# Editing a minibinder against a putative Microlunatus enzyme

The target was a putative metal-dependent enzyme from Microlunatus, a member of the double-stranded beta helix superfamily; the sequence used may be a single domain of it. The binder was a 69-residue minibinder.

Target sequence: MSDFDSPNPHLIQHARIIAATPRLWHSAVTFDPDRRFRTHLHSAPDYEAWLQTWLPGQSTDWHDHGAGSGVILVLQGTLLEHLAWGDPTRPAQIDPEPIEHTAGRPAEFGPFHIHRLVNSSPDPAISLHLYPPTLVEARRYARYGDLLDSVDVRLVGAPQ

Starting binder sequence: VKTRSELMQAFVEKAAYLFQRFGFSEDEFDGMDVEDLLERSDLSEEQLELFQELFDLFDGFDDDDDESQ

The site lay near the target's N terminus, taking in a mostly helical stretch from His10 to Leu24 and strand residues between His40 and Tyr47. All structures and binding effects here were computed, and none was measured.

A script chose the edits, and each candidate was built on and compared with the baseline, the best design up to that point. The first baseline was the starting binder, which had no reliable placement on the target.

## Candidate 1

The binder received isoleucine in place of Ala16, in its first helix, and serine in place of Asp65, in its acidic tail. Neither original residue had assignable contacts. The predicted effect was neutral, so the baseline stayed. Adding hydrophobic bulk and removing a charge had left the placement just as uncertain.

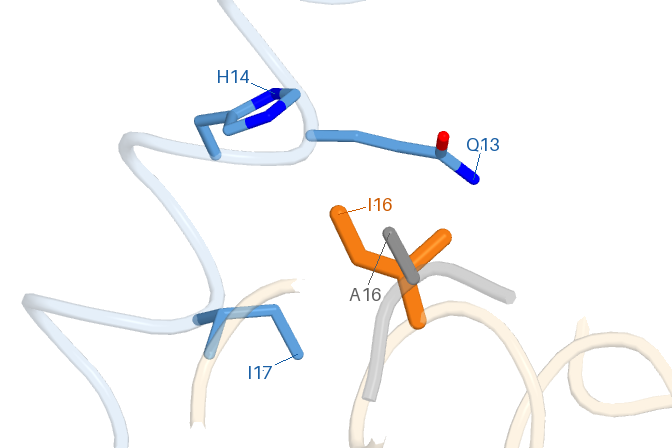
Isoleucine in place of binder Ala16 is shown with target Gln13, His14 and Ile17, with the old side chain gray, the new one orange and target residues blue. Each close-up shows one of several predicted models, with close polar atoms joined by dashes; only those that persist from model to model count as bonds in the text.

## Candidate 2

Tyrosine went in place of Phe11 in the binder's first helix, and serine in place of Glu26 in the following loop, both without known target partners. The modelled interaction was essentially unchanged, and the edits were dropped. Tyrosine preserved the aromatic ring, but with no settled pose there was no telling whether that mattered.

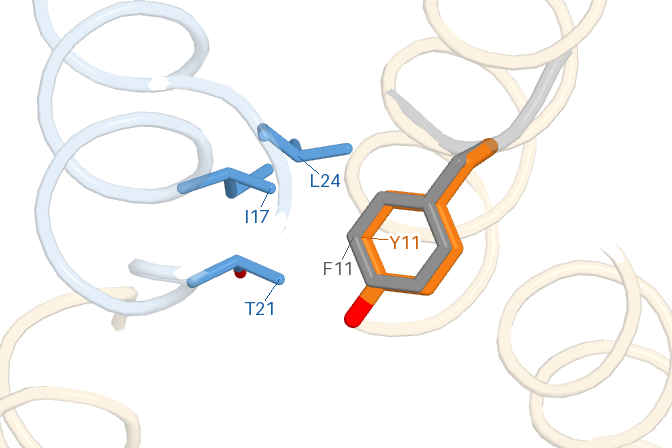
Tyrosine in place of binder Phe11 is shown with target Ile17, Thr21 and Leu24.

## Candidate 3

This candidate had histidine in place of the binder's Phe11 and glutamate in place of its loop residue Phe29, whose contacts were also unknown. It was predicted to bind worse and was set aside. No dependable pose emerged. Both edits made a hydrophobic position more polar, which may have cost packing within the binder or against the target.

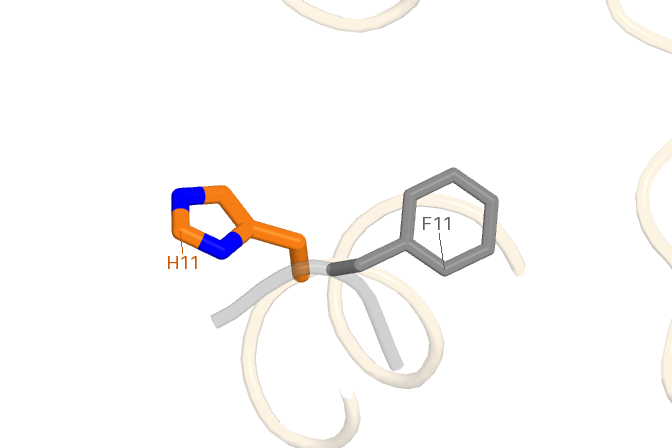
Histidine in place of binder Phe11 is shown with the old binder laid onto the new pose and no target residue close enough to draw.

## Candidate 4

Two binder glutamates with no defined contacts changed: isoleucine in place of Glu13 in the first helix, and glutamine in place of Glu26 in the loop. The predicted effect was negative, and the baseline held. The complex remained too uncertain to explain why.

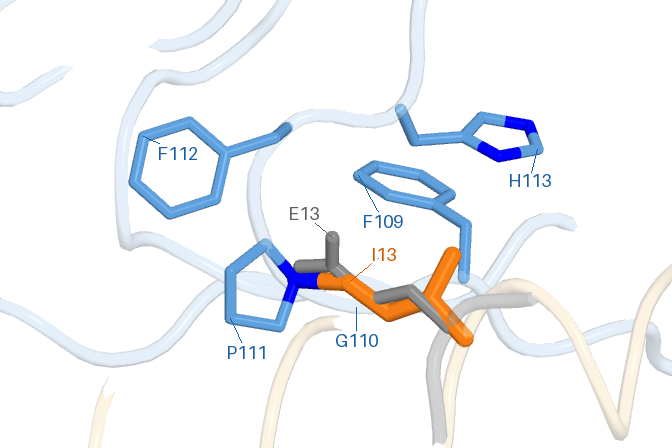
Isoleucine in place of binder Glu13 is shown with target Phe109 through His113, the old binder laid onto the new pose.

## Candidate 5

The binder's first helix took phenylalanine in place of Met8 and aspartate in place of Phe11, neither with an established partner. The modelled interaction got weaker, and the pair was discarded. The pose was still unresolved. Aspartate is a poor helix former and costly to bury, so it was a plausible culprit, though the edits were not separated.

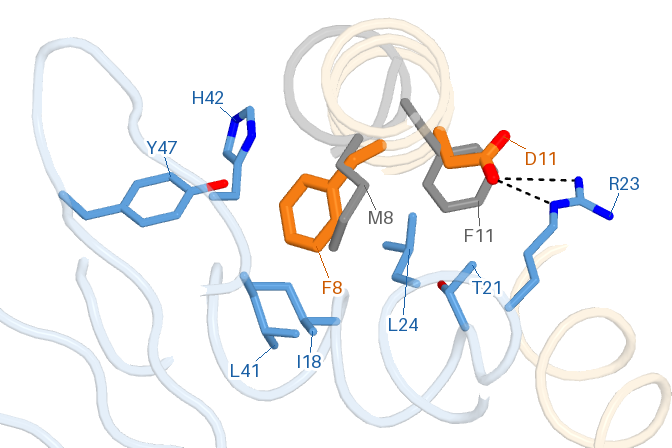
Phenylalanine in place of binder Met8 and aspartate in place of Phe11 are shown with target residues including Ile18, Thr21, Leu24 and His42.

## Candidate 6

Here the binder had valine in place of Phe11 and glutamate in place of Ala16, plus tyrosine in place of Phe61 in its third helix. The old residues' contacts were undefined. This combination was predicted to bind worse and was not kept, and it gave no trustworthy pose. Every candidate lacking a six-membered aromatic ring at position 11 had fallen behind, although always with other edits present.

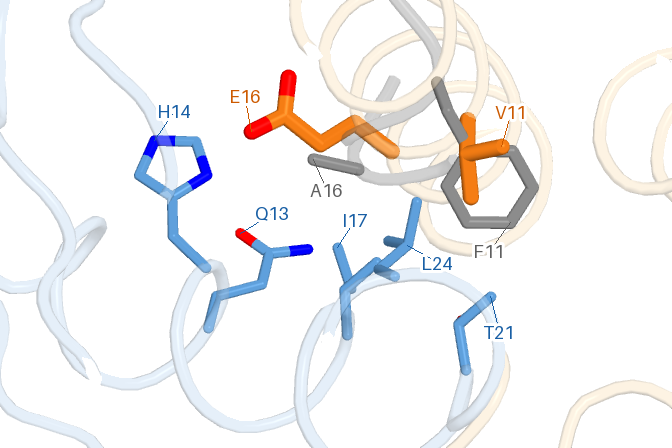
Valine in place of binder Phe11 and glutamate in place of Ala16 are shown with target Gln13, His14, Ile17, Thr21 and Leu24.

## Candidate 7

The edits were glutamate in place of Arg4 and leucine in place of Gln20, in the binder's first helix, with histidine in place of Glu26 in the loop. None had known contacts. The predicted effect was negative, leaving the baseline as it was. Without a credible interface, the loss could not be traced to the charge reversal or either other edit.

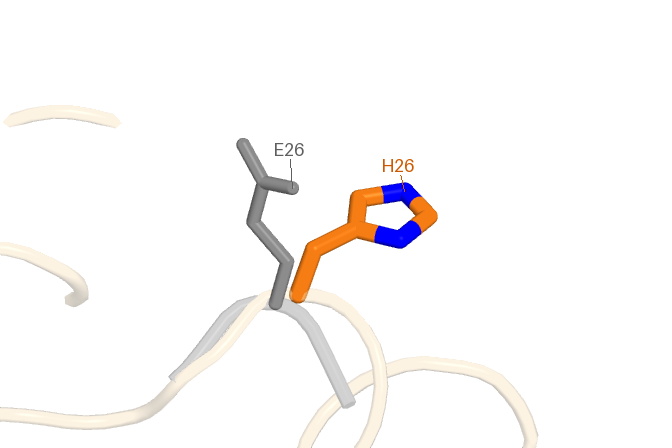
Histidine in place of binder Glu26 is shown with the old binder laid onto the new pose and no target residue within drawing range.

## Candidate 8

At the end of the binder's third helix, threonine went in place of Phe61 and asparagine in place of Asp62, again with no prior contacts to go on. Predicted binding stayed about level, and neither edit was retained. The binder still lacked a firm placement, so this said little about what a docked helix would need.

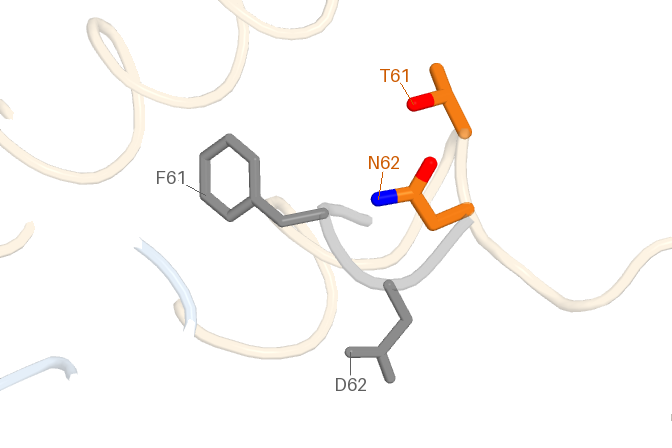
Threonine in place of binder Phe61 and asparagine in place of Asp62 are shown with the old binder laid onto the new pose and no target residue close enough to draw.

## Candidate 9

Lysine in place of Met8 and glutamate in place of Phe61 put charges into the binder's first and third helices, at positions with no assigned partners. The modelled interaction got weaker, and the baseline stood. The pose stayed uncertain; losing two hydrophobic side chains may have removed useful packing surface.

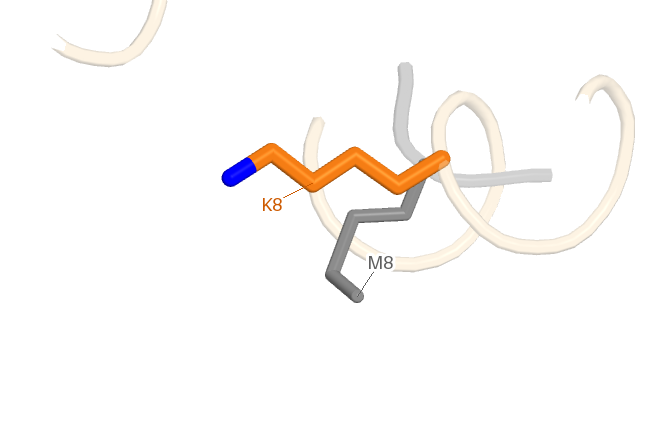
Lysine in place of binder Met8 is shown with the old binder laid onto the new pose and no target residue near enough to draw.

## Candidate 10

The binder took valine in place of Phe19 in its first helix and glutamate in place of Asp62 in its third. Neither old residue had definable contacts. The candidate was predicted to bind better and became the baseline, carrying both edits forward.

There was now a pose to read. Binder Val19 packed against target Gln13, and binder Glu62 formed a salt bridge with target Arg23. The smaller valine may have let the helix settle closer, while glutamate's extra methylene may have brought the charge within reach of the arginine. Either edit, or both, could have been responsible.

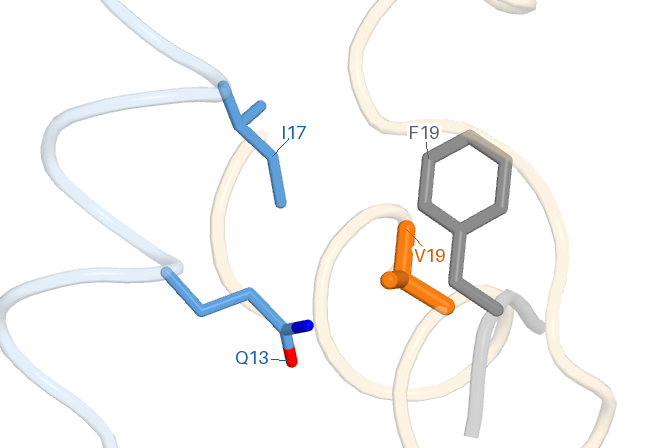
Valine in place of binder Phe19 is shown with target Gln13 and Ile17.

## Candidate 11

The only edit was glutamate in place of Asp30, a binder loop residue that grazed target Ala20 and Pro22. Its predicted effect was negative, so aspartate stayed.

Glu30 brushed only Ala20, and binder Val19 lost its packing on target Gln13. Since the charge was unchanged, side-chain length or loop geometry was the likely issue, with a small local shift perhaps spreading along the interface.

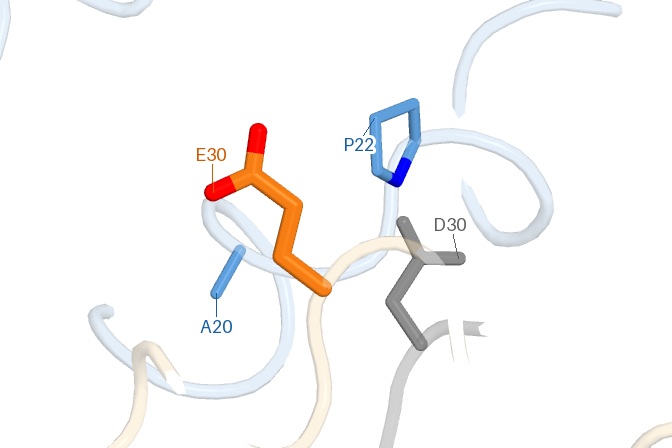
Glutamate in place of binder Asp30 is shown with target Ala20 and Pro22.

## Candidate 12

Leucine went in place of binder Asp30, beside target Ala20 and Pro22, and histidine in place of Asp64, a tail residue in light contact with target Arg23 and Ser27. The modelled interaction got weaker, and both edits were dropped.

The binder no longer had a reliable pose. Both replacements tried at position 30 were bulkier than aspartate, suggesting that this loop suited a short polar residue, but removing a negative charge near Arg23 could also have contributed.

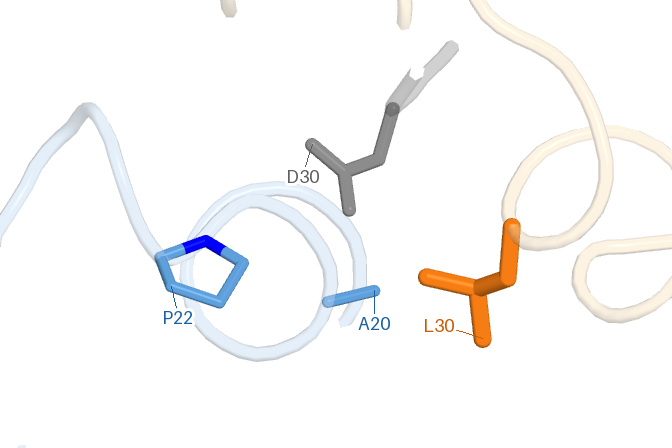
Leucine in place of binder Asp30 is shown with target Ala20 and Pro22, the variant laid onto the earlier design's pose.

## Candidate 13

This candidate had tyrosine in place of Phe58, which packed from the binder's third helix against target Thr21 and Arg23. The predicted effect was positive, and it became the baseline.

Tyr58 kept that packing and added a hydrogen bond to Arg23 through its own backbone. The gain belonged to this edit alone, but the new bond did not involve the hydroxyl. Tyrosine may have suited the partly polar surroundings and seated the helix a little differently.

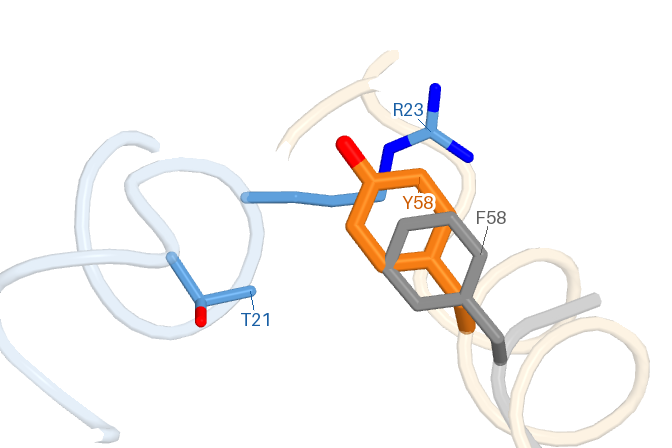
Tyrosine in place of binder Phe58 is shown with target Thr21 and Arg23.

## Candidate 14

The binder received phenylalanine in place of Arg4 and tyrosine in place of Phe61. Arg4 had hydrogen-bonded to target Ser27 and the backbone of Arg23, while Phe61 had packed on target Arg23 and Leu24. The candidate was predicted to bind far worse and was discarded.

The pose became unreliable. Phenylalanine could not reproduce arginine's side-chain hydrogen bonds, and a hydroxyl at position 61 may have fitted poorly near Leu24. How the loss divided between them was unknown.

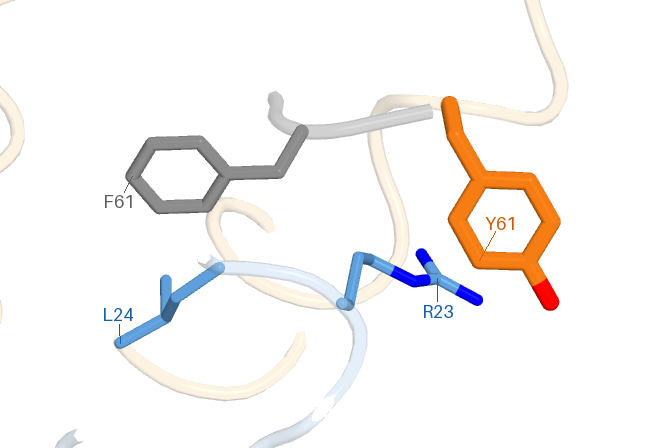
Tyrosine in place of binder Phe61 is shown with target Arg23 and Leu24, the variant laid onto the earlier design's pose.

## Candidate 15

Aspartate went in place of Tyr58 and proline in place of Phe61, in the binder's third helix. Tyr58 had packed on target Thr21 and Arg23 and hydrogen-bonded to the latter; Phe61 had rested on Arg23 and Leu24. The modelled interaction got much weaker, and the baseline was kept.

No dependable placement survived. Both rings around target Arg23 were gone, and proline probably distorted the helix just ahead of Glu62. An extra negative charge apparently could not compensate.

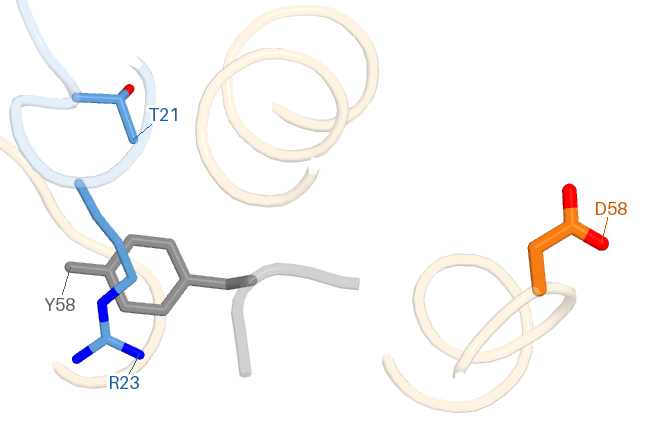
Aspartate in place of binder Tyr58 is shown with target Thr21 and Arg23, the variant laid onto the earlier design's pose.

## Candidate 16

The binder's first helix took alanine in place of Gln9 and serine in place of Ala16. Gln9 had skimmed target His42 through Pro45, and Ala16 had lightly touched target Gln13, His14 and Ile17. The predicted effect was positive, and both edits entered the baseline.

Ala9 packed on target Ala44, while Ser16 kept the same light contacts. Binder Arg4 lost its hydrogen bond to the target Arg23 backbone, and binder Met8 lost its packing on target Ile18 and Leu41. A smaller residue at position 9 may have let the helix reseat against the strand, though serine's share could not be separated.

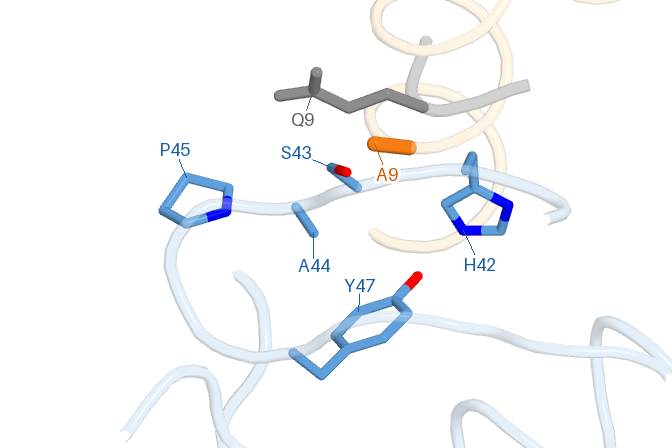
Alanine in place of binder Gln9 is shown with target His42, Ser43, Ala44, Pro45 and Tyr47.

## Candidate 17

The edits were histidine in place of Arg4 and isoleucine in place of Lys14, in the binder's first helix, and alanine in place of Asp36, in its second. None of these residues had a persistent target contact in the baseline. The candidate was predicted to bind better and took over as baseline with all three.

The new residues made no lasting contacts either, and binder Val12 lost its packing on target Ile17. The contacts did not explain the gain; an effect on the binder's own fold was possible. Arginine at position 4 was evidently dispensable by this stage.

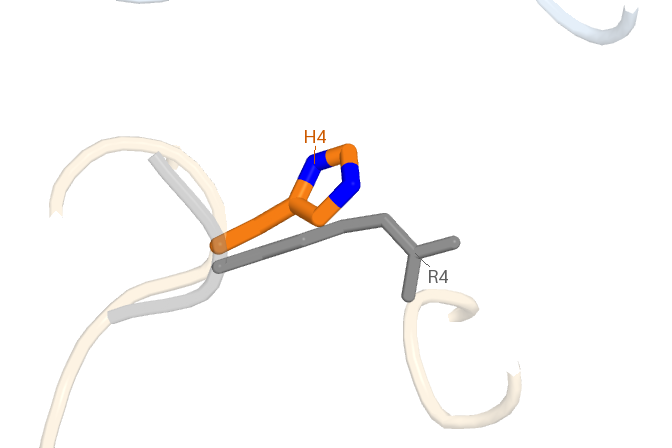
Histidine in place of binder Arg4 is shown with no target residue close enough to draw.

## Candidate 18

Glutamine went in place of Ser5, near the start of the binder's first helix. The serine had packed on target His42 and hydrogen-bonded to the backbone of target Ser43. The modelled interaction got weaker, so serine stayed.

Gln5 packed on target Leu41 and His42 but lacked the bond to Ser43. Binder Ser16 switched its hydrogen bond from target His14 to Gln13, and binder Tyr58 lost both its Thr21 packing and its bond to Arg23. Target Arg23 gained a salt bridge with binder Asp30 and packing from Phe55, apparently too little to compensate. The longer side chain probably nudged the whole binder out of its earlier position.

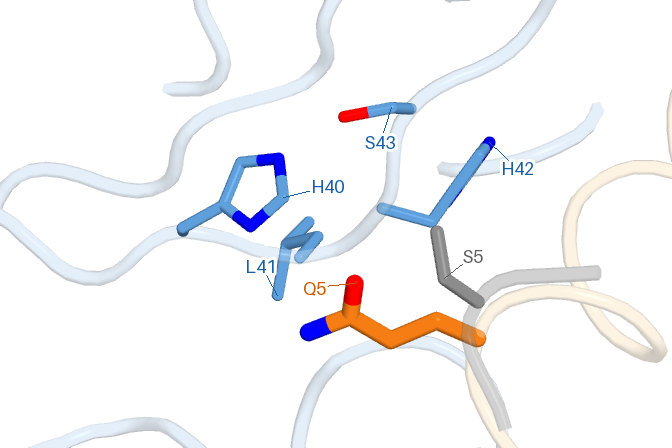
Glutamine in place of binder Ser5 is shown with target His40, Leu41, His42 and Ser43.

## The final design

Candidate 17 was the best overall. It was predicted to bind far better than the starting binder, and its interface was modelled with confidence. Its edited residues were His4, Ala9, Ile14, Ser16, Val19, Ala36, Tyr58 and Glu62.

Final binder sequence: VKTHSELMAAFVEIASYLVQRFGFSEDEFDGMDVEALLERSDLSEEQLELFQELFDLYDGFEDDDDESQ

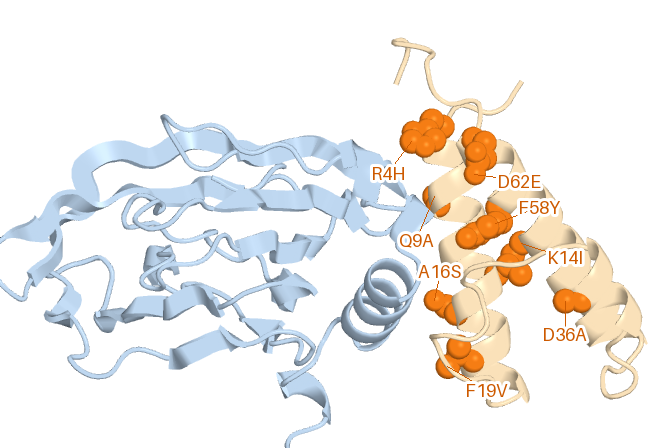
The whole final complex is shown with the target pale blue, the binder pale orange and side chains that differ from the start as orange spheres.

## What this target wants from a binder

The predictions favored a helix with small residues facing the target's strand. Binder Ser5 packed on His42 and bonded to the Ser43 backbone, and binder Ala9 sat against Ala44.

Further along, they favored hydrophobic side chains: binder Met8 on target Leu24 and His42, Phe11 on Thr21 and Leu24, Val12 on His14 and Ile18, and Ala15 on Ile17. At the more polar end, binder Ser16 hydrogen-bonded to target His14, and binder Val19 and Gln20 packed on Gln13. From the binder's loop, Glu26 lay against target Arg16 and Ile17, and the short Asp30 against Thr21 and Pro22.

Around target Arg23, the favored arrangement was aromatic packing with an acidic partner. Binder Tyr58 and Phe61 flanked it, reaching Thr21 and Leu24 respectively, while Glu62 supplied the salt bridge.

The predictions argued most directly against lengthening the binder's side chains at positions 5 and 30, and for tyrosine over phenylalanine at 58. Less certainly, because those edits came in combinations, they disfavored charge at positions 8 and 11, disturbing Phe61 once the binder was docked, and stripping the third helix of its rings or putting proline into it.